Client: The target is the DUF1190 domain-containing protein from Caenispirillum salinarum: MPKQKRSQRLTLRRMAGSGTVLRAGLAGSVVVTLSACGDEPTAEVQAFRSVPQCVESGLFDEEACRTMLQEAMAEHEENAPRYEERALCEEEFGLNACEYQQQGGGYWMPFFTGWVVGSLAAEAIDEVGDRYRKKRGLRVGGGRYYTQPFYRTTADASPFRTLSGGTLMVDRDGTVRTQARALASTPKSAPKVLTRTTISRSGGFAGTSRFGGGGFRFGG

The starting minibinder is: EEDEEEVRKYYEEFRKGLKGEGEGPPVPFRFVFLAEFPTEEQLYEALKDFFRNQFKGMKIKVSDETIERYAREAAKILKEQKEKEEKQ

Predicted complex (target, then binder):
Amino acid sequence: MPKQKRSQRLTLRRMAGSGTVLRAGLAGSVVVTLSACGDEPTAEVQAFRSVPQCVESGLFDEEACRTMLQEAMAEHEENAPRYEERALCEEEFGLNACEYQQQGGGYWMPFFTGWVVGSLAAEAIDEVGDRYRKKRGLRVGGGRYYTQPFYRTTADASPFRTLSGGTLMVDRDGTVRTQARALASTPKSAPKVLTRTTISRSGGFAGTSRFGGGGFRFGG
Amino acid sequence: EEDEEEVRKYYEEFRKGLKGEGEGPPVPFRFVFLAEFPTEEQLYEALKDFFRNQFKGMKIKVSDETIERYAREAAKILKEQKEKEEKQ
């Protein structure tokens, strides 16, 4: 019997359940995660859809909120997934949820829904993989924070995904977690423009294609 | 004539997203961000570029006059919603 899995669920629920009371502390400190077979370490994050929402959280002042948003917007503009056709993008992100870009002969990319922010110690993350590099992070007050734009996808379960392939997991108390490696990583290069053939084989962004399999990442 | 109908249909759905009514599509987040600045001019210019690019990518013919009209209306809606939220 996997006793570890039961203890880990209780531990994660307790941390998530206490997250509201301890958010200020966790926002300024290293987030501890537990890994189970098949699961990556996760980190607690705050998810924001607007600067007012970020300010209302009480965790960051307006200047910090705007700085983190600007970093997420820049990451989105450079590294968001790219699609050859409008329909391909909309299959993964929903109707009218995609924007045309003229650069590079033209492509479609999703609107992003907002951004997440979380704190991690530099040594909390191992190698991020060949297609990625570790982000420097942003200094806000006395802490180091990492941001990611996130997107609403058409996935049946856990539809919100970060640019670097994280899944946003929301507990009942409102605590949000995502994979720590994804939070702290960025693609080494701008993504290739995806075609119908590529998506059919690989399952598209974060595995949201109705015809594809697996959580294939497109952040790099 | 048919392009005019497609342009109208696209903008009507976009406008639903701006107003937050029902199941409208998401608003490009940069416009929400730009609506927070005091000047409307940057928001208006960004919306003009957005609509121009969108219809180009959709291969839909549209006049500059229509783009300017829609961008002006969209900018107003976003600014009015931000002002309304701040007064509450």
């Amino acid at each position: 019997m996997p006793k570890q899995k039961r203890s880990q669920r209780l531990t994660l629920r307790r941390m998530a359940g206490s997250g509201t009371v301890l958010r200020a502390g966790l926002a300024g400190s290293v987030v501890v995660t537990l890994s189970a077979c098949g699961d990556e370490p996760t980190a607690e994050v705050q998810a924001f859809r607007s600067v007012p929402q970020c300010v209302e959280s009480g965790l960051f002042d307006e200047e910090a909120c705007r700085t983190m948003l600007q970093e997420a917007m820049a990451e989105h503009e450079e590294n968001a997934p790219r699609y050859e056709e409008r329909a391909l993008c909309e299959e993964e992100f929903g109707l009218n949820a995609c924007e045309y870009q003229q650069q590079g002969g033209g492509y479609w990319m999703p609107f992003f829904t907002g951004w997440v922010v979380g704190s991690l110690a530099a040594e909390a993350i191992d190698e991020v993989g060949d297609r990625y590099r570790k982000k420097r992070g942003l200094r806000v007050g006395g802490g180091r924070y990492y941001t990611q734009p996130f997107y609403r996808t058409t996935a049946d379960a856990s539809p919100f995904r970060t640019l670097s392939g994280g899944t946003l997991m929301v507990d009942r108390d409102g605590t949000v977690r995502t994979q720590a490696r994804a939070l702290a990583s960025t693609p080494k290069s701008a993504p290739k423009v995806l075609t119908r053939t590529t998506i059919s084989r690989s399952g598209g962004f974060a595995g949201t294609s109705r015809f594809g399999g697996g959580g294939f990442r497109f952040g790099g | 004539e048919e392009d005019e109908e497609e342009v109208r249909k696209y903008y009507e759905e976009f406008r639903k997203g701006l107003k937050g009514e029902g199941e409208g599509p998401p608003v490009p987040f940069r416009f929400v961000f730009l609506a927070e600045f005091p000047t409307e001019e940057q928001l208006y210019e960004a919306l003009k570029d957005f609509f121009r690019n969108q219809f180009k990518g959709m291969k839909i013919k549209v006049s500059d006059e229509t783009i300017e009209r829609y961008a002006r209306e969209a900018a107003k809606i976003l600014k009015e919603q931000k002002e309304k939220e701040e007064k509450q």

Consultant: Every structure and outcome here is a prediction, with no binding measurements behind it.

Client: Consider F50K with K56Y. In binder helix 3, F50 packs against target E99 and F111, while K56 lies against target Q102 and hydrogen-bonds to it. Does the pair raise, lower, or preserve predicted binding?

Consultant: It lowers it, so the starting design remains our reference, the best so far. Y56 rests on target Y100 and Q102, but K50 only grazes target E99 and Q101. The binder shifts, losing contact with target A97, R49 and S50. Lysine may be a poor substitute for a ring beside F111, though this mutant cannot separate the replacements.

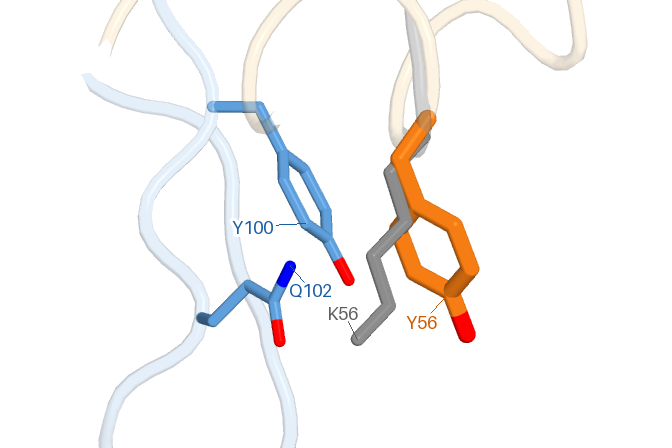
K56Y beside target Y100 and Q102, with the old side chain gray, the new one orange and target residues blue. In every panel, a dashed line is a polar contact in that particular model; the description keeps to bonds found in a majority of the models.

Client: Binder Q42, in helix 3, has no lasting target contact. After Q42E, does the modelled binder bind more or less avidly?

Consultant: More avidly, it seems, and this mutant becomes the reference. E42 makes no steady contact either, so the interface does not explain the gain.

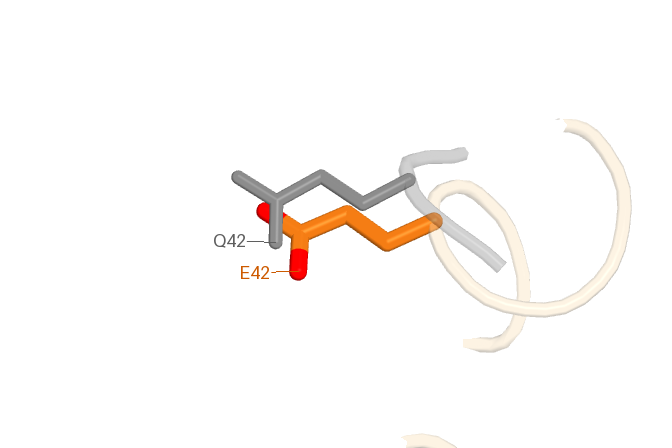
Q42E, with no target residue near enough to draw.

Client: Binder E36, in helix 2, touches target P52 and forms a salt bridge with target R66; E86, in helix 4, has no steady partner. Describe the change in predicted affinity from E36F with E86V.

Consultant: Predicted affinity rises, and both replacements carry forward. F36 keeps the P52 contact without the salt bridge, and V86 stays unengaged. Binder P26 gains target T113 and binder N53 bonds to the target Y100 backbone, while packing on target L69 and Q102 is partly lost. An aromatic face plausibly suits proline's nonpolar ring, but the credit belongs to the pair.

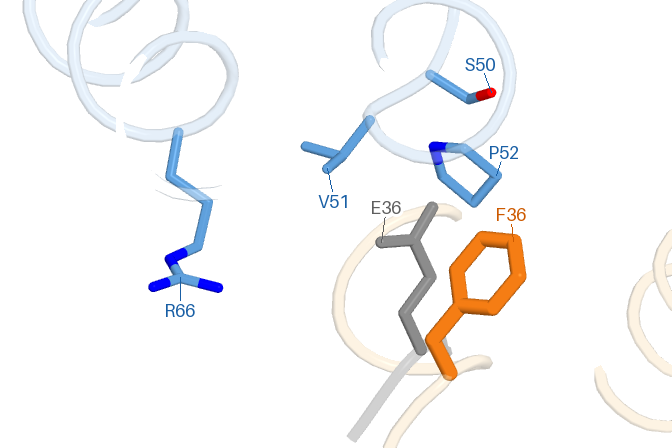
E36F with target S50, V51, P52 and R66.

Client: Binder F37 sits in a loop, without steady target contact. Is F37D tolerated without loss of predicted affinity?

Consultant: No, the prediction weakens, and the reference stands. D37 also has no partner, yet the binder moves: its Y10 leaves target N96, and its P26 leaves target A97 and T113. Perhaps the phenylalanine supports the binder's own fold in a way a small, charged residue cannot.

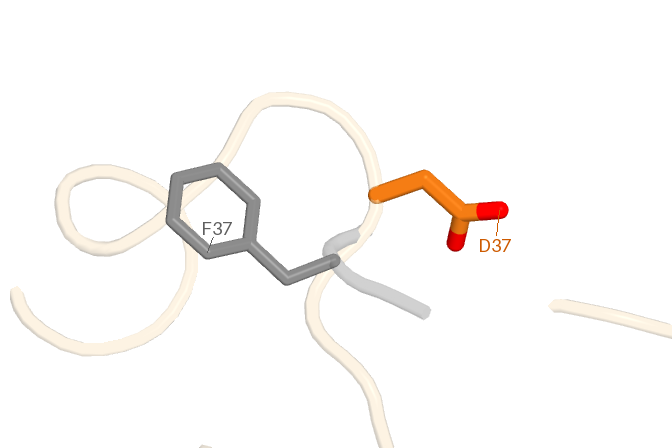
F37D, with no target residue within drawing range.

Client: Binder loop residue P25 lies against target N96. Is P25D expected to enhance or reduce affinity?

Consultant: It is expected to reduce it sharply, so we keep proline. D25 has no stable contact. Binder Y10 also loses N96, P26 loses target T113, and F29 loses its backbone hydrogen bond to target F112. Proline's rigidity probably holds this loop in a shape that positions its neighbors.

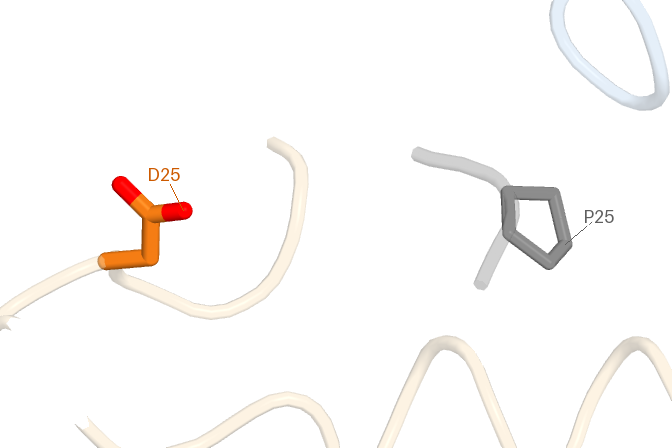
P25D, with the old binder overlaid on the new pose and no target residue close enough to show.

Client: Consider E13D with K56Y. Binder E13, in helix 1, only brushes target N96, and K56 still packs and hydrogen-bonds with target Q102. Is predicted binding raised, lowered, or preserved?

Consultant: Raised, making this the reference. D13 hydrogen-bonds to N96, while Y56 trades the lysine's hydrogen bond for packing against target Y100 and Q102. The shorter acid may meet the amide better, and the ring offers a broad surface. Either could contribute. Since K56Y appears in both, the first mutant's loss now points toward F50K.

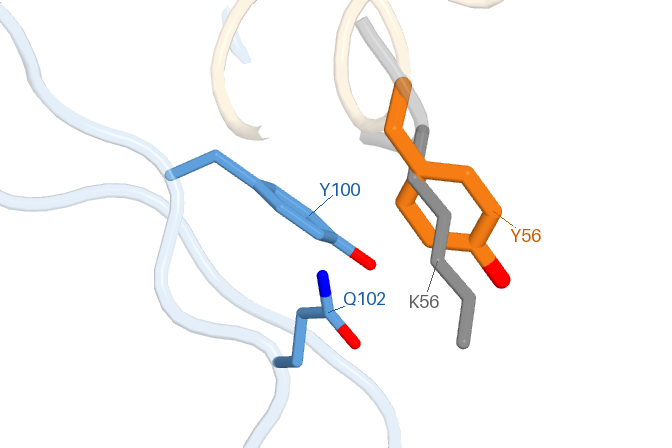
K56Y next to target Y100 and Q102.

Client: Binder F29, in helix 2, nestles among target R49, S50, L69, F112, T113 and W115, with a backbone bond to F112. After F29Y, is modelled binding more or less avid?

Consultant: Apparently neither, and the reference keeps phenylalanine. Y29 retains the backbone bond and most neighbors, exchanging target W115 for M73. The site seems to accept the added hydroxyl without rewarding it.

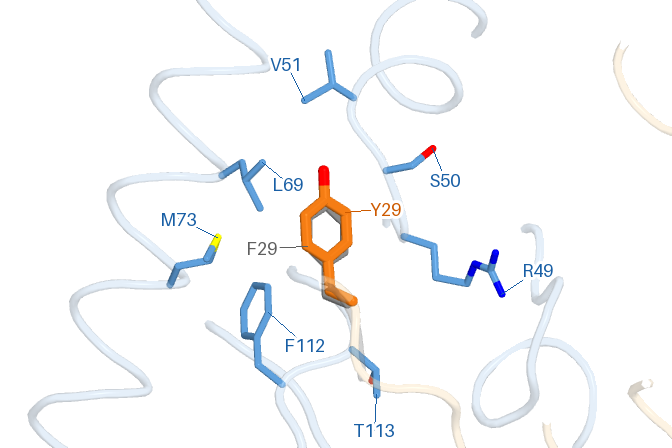
F29Y among target R49, S50, V51, L69, M73, F112 and T113.

Client: Binder F36 rests on target P52. Binder Q54, in helix 3, hydrogen-bonds to the backbone of target C98 and Y100 and packs against E99. How does predicted affinity change with F36N and Q54L?

Consultant: It falls steeply, and neither is kept. N36 scarcely reaches P52. L54 contacts target W108 instead of the strand, and binder N53 loses its bond to the Y100 backbone too. Leucine cannot hydrogen-bond through its side chain, and asparagine offers little nonpolar surface, so both may cost something.

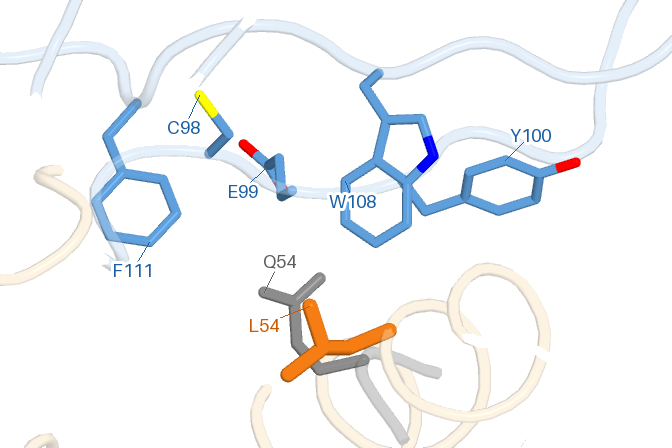
Q54L with target C98, E99, Y100, W108 and F111.

Client: Binder K19 in helix 1 and K82 in helix 4 both lack steady target contacts. Is K19R with K82N tolerated without loss of predicted affinity?

Consultant: No, some is lost in the model, and the reference stays. Neither new residue engages the target, but the pose shifts. Binder Y10 and D13 release target N96, and P26 swaps target T113 for F111. The contacts do not reveal why these replacements move the binder.

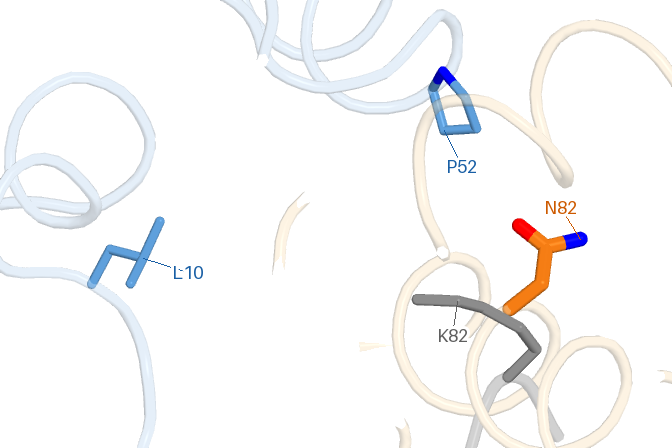
K82N with target L10 and P52.

Client: Next is F36I with E85V. Binder F36 packs against target P52, while E85, in helix 4, has no regular partner. Is the pair expected to be affinity-enhancing or affinity-reducing?

Consultant: Strongly reducing, by prediction, so it is dropped. I36 sits on target M73 instead of P52, and V85 makes no steady contact. The binder shifts, bringing its F33 onto target V51 and L69. Hydrophobicity alone may not suffice at position 36, although each replacement of F36 comes with a second change.

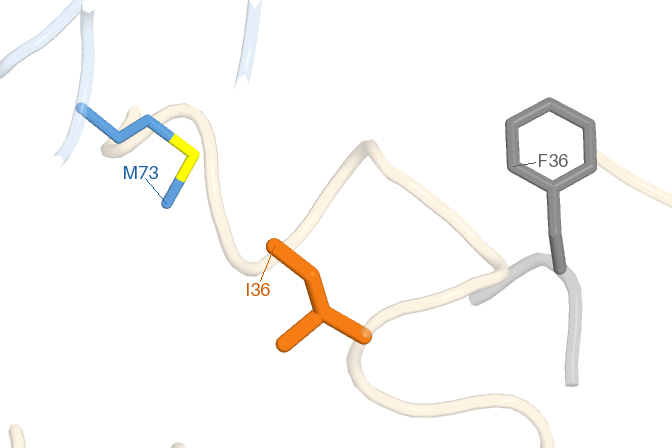
F36I near target M73, with the old binder overlaid on the new pose.

Client: Consider Q54A alone, at the binder glutamine that touches target E99 and bonds to the C98 and Y100 backbone. Does it raise, lower, or preserve predicted binding?

Consultant: It lowers it greatly, and Q54 stays. No reliable binding arrangement emerges, so I cannot describe new contacts. Alanine, like leucine, lacks the amide that can both donate and accept hydrogen bonds along the target strand. That amide looks like an anchor.

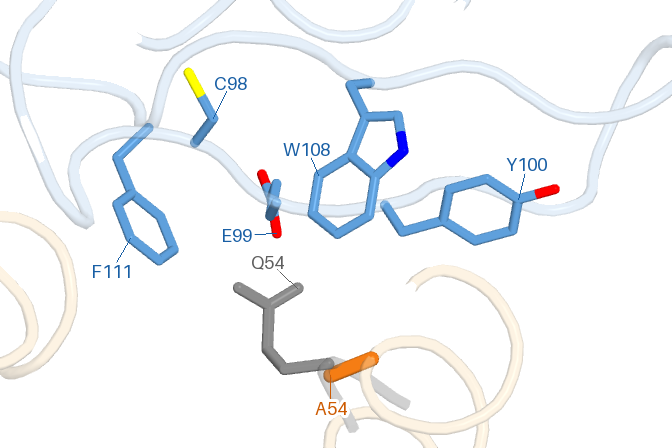
Q54A with target C98, E99, Y100, W108 and F111.

Client: Now F29Y comes with Q88Y. Binder F29 occupies its site around target L69, F112 and W115, and the terminal Q88 has no lasting contact. Is modelled binding more or less avid?

Consultant: Less avid, it seems, leaving the reference unchanged. Y29 again gains target M73 and loses W115, this time losing T113 too. Y88 finds no partner. F29Y alone is about neutral, so Q88Y or the combination is the likely cause, by a route the contacts leave unclear.

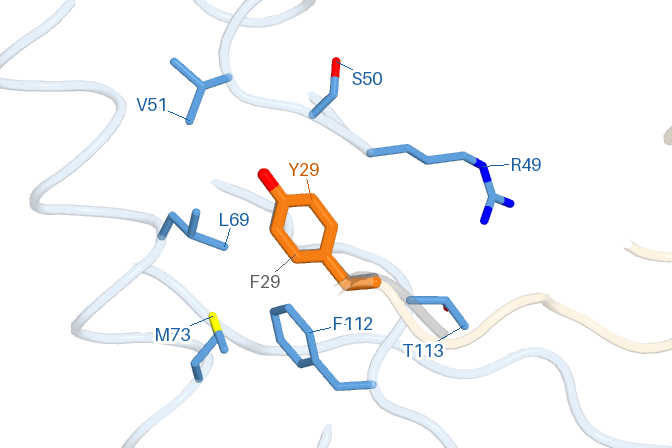
F29Y surrounded by target R49, S50, V51, L69, M73, F112 and T113.

Client: Binder loop residue P28 lies on target F111, and R30, in helix 2, forms a salt bridge with target E99. Describe the change in predicted affinity from P28W with R30K.

Consultant: Predicted affinity drops heavily, and both are discarded. The binder adopts a different pose, with W28 against target R49 and T113 and K30 unpaired. Tryptophan may be too bulky for the proline's place, and lysine may not reproduce arginine's reach and geometry. Their shares are unresolved.

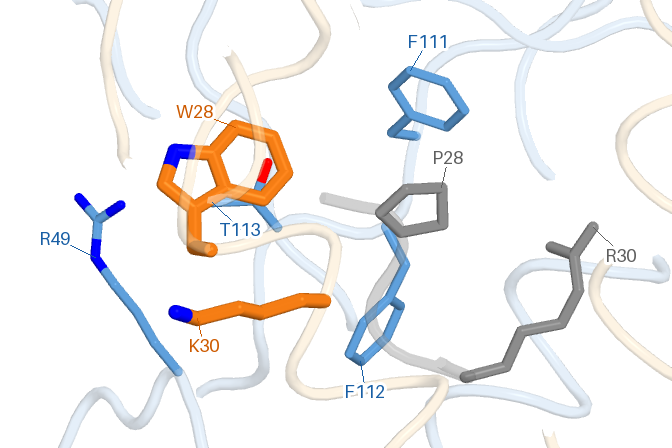
P28W and R30K with target R49, F111, F112 and T113, the old binder overlaid on the new pose.

Client: Binder Y56 covers target Y100 and Q102, while L78, in helix 4, has no steady target contact. Is Y56M with L78M tolerated without loss of predicted affinity?

Consultant: No, the predicted loss is large, and the reference holds. The binder docks differently, with M56 touching only Q102 and M78 unengaged. Losing the ring against Y100 may matter, but L78M could also disturb the binder's own packing.

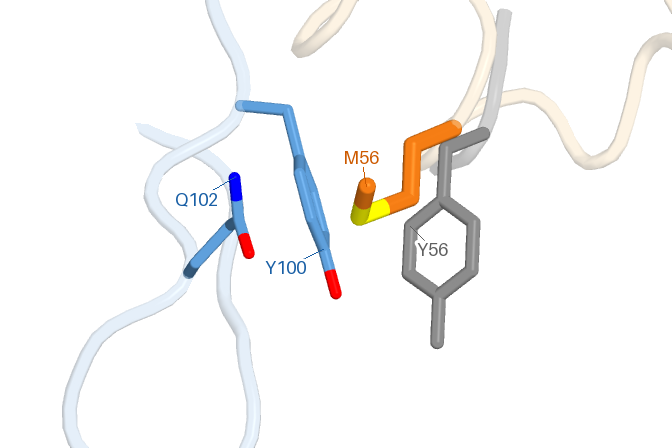
Y56M beside target Y100 and Q102.

Client: Binder Q81 and K82, in helix 4, make no persistent target contacts. Is Q81R with K82E expected to enhance or reduce affinity?

Consultant: It is expected to reduce it greatly, so neither is adopted. R81 and E82 gain no steady partners, yet the binder slides, its Y10 and P25 leaving target N96 and its P26 leaving target T113. Altered charge might contribute, but the contacts offer no direct explanation.

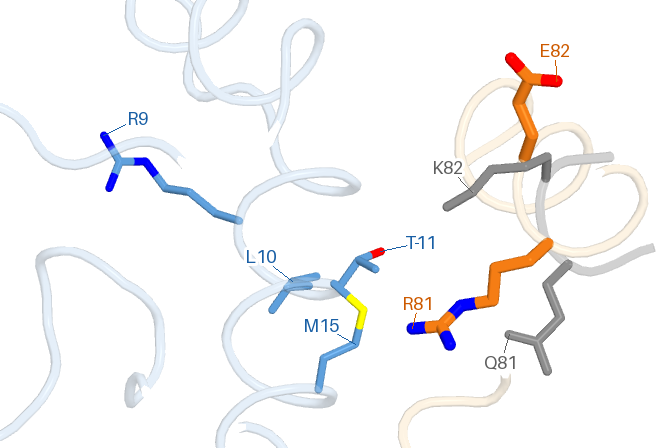
Q81R and K82E with target R9, L10, T11 and M15.

Client: Which design comes out best?

Consultant: The one carrying E13D, E36F, Q42E, K56Y and E86V. It is predicted to bind far better than the start, with a confidently modelled interface. Its sequence is: EEDEEEVRKYYEDFRKGLKGEGEGPPVPFRFVFLAFFPTEEELYEALKDFFRNQFYGMKIKVSDETIERYAREAAKILKEQKEKEVKQ

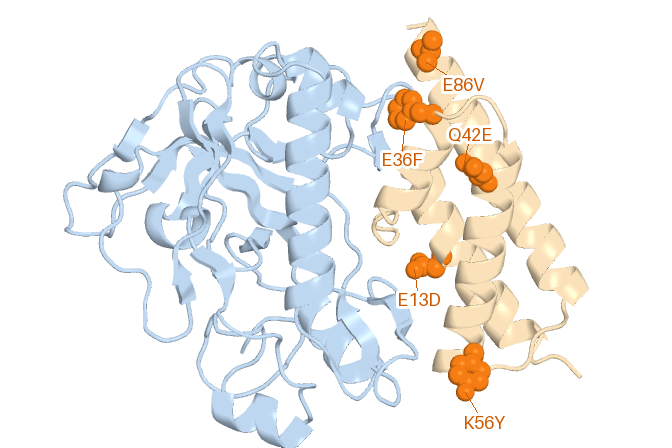
The final complex, with the target pale blue, the binder pale orange and side chains that differ from the start as orange spheres.

Client: What does this target want from a binder?

Consultant: The predictions favor glutamine at binder position 54, bonding to the backbone of target C98 and Y100, and proline at 25 against target N96. At 29 they accept phenylalanine or tyrosine, near target L69 and F112. These positions have the most direct evidence.

Paired replacements suggest aromatic binder residues at 36 for target P52, at 50 for F111, and at 56 for Y100 and Q102. They also favor binder D13 for target N96, P28 for F111, and R30 for E99. Binder Y10, P26, N53 and M58 complete the interface but are untested.

The predictions argue against removing the amide at 54, putting aspartate at 25 or 37, or assuming that residues without target contacts are free to change. Q42E helps without any such contact, while several similarly unengaged replacements accompany a displaced binder and weaker predicted binding.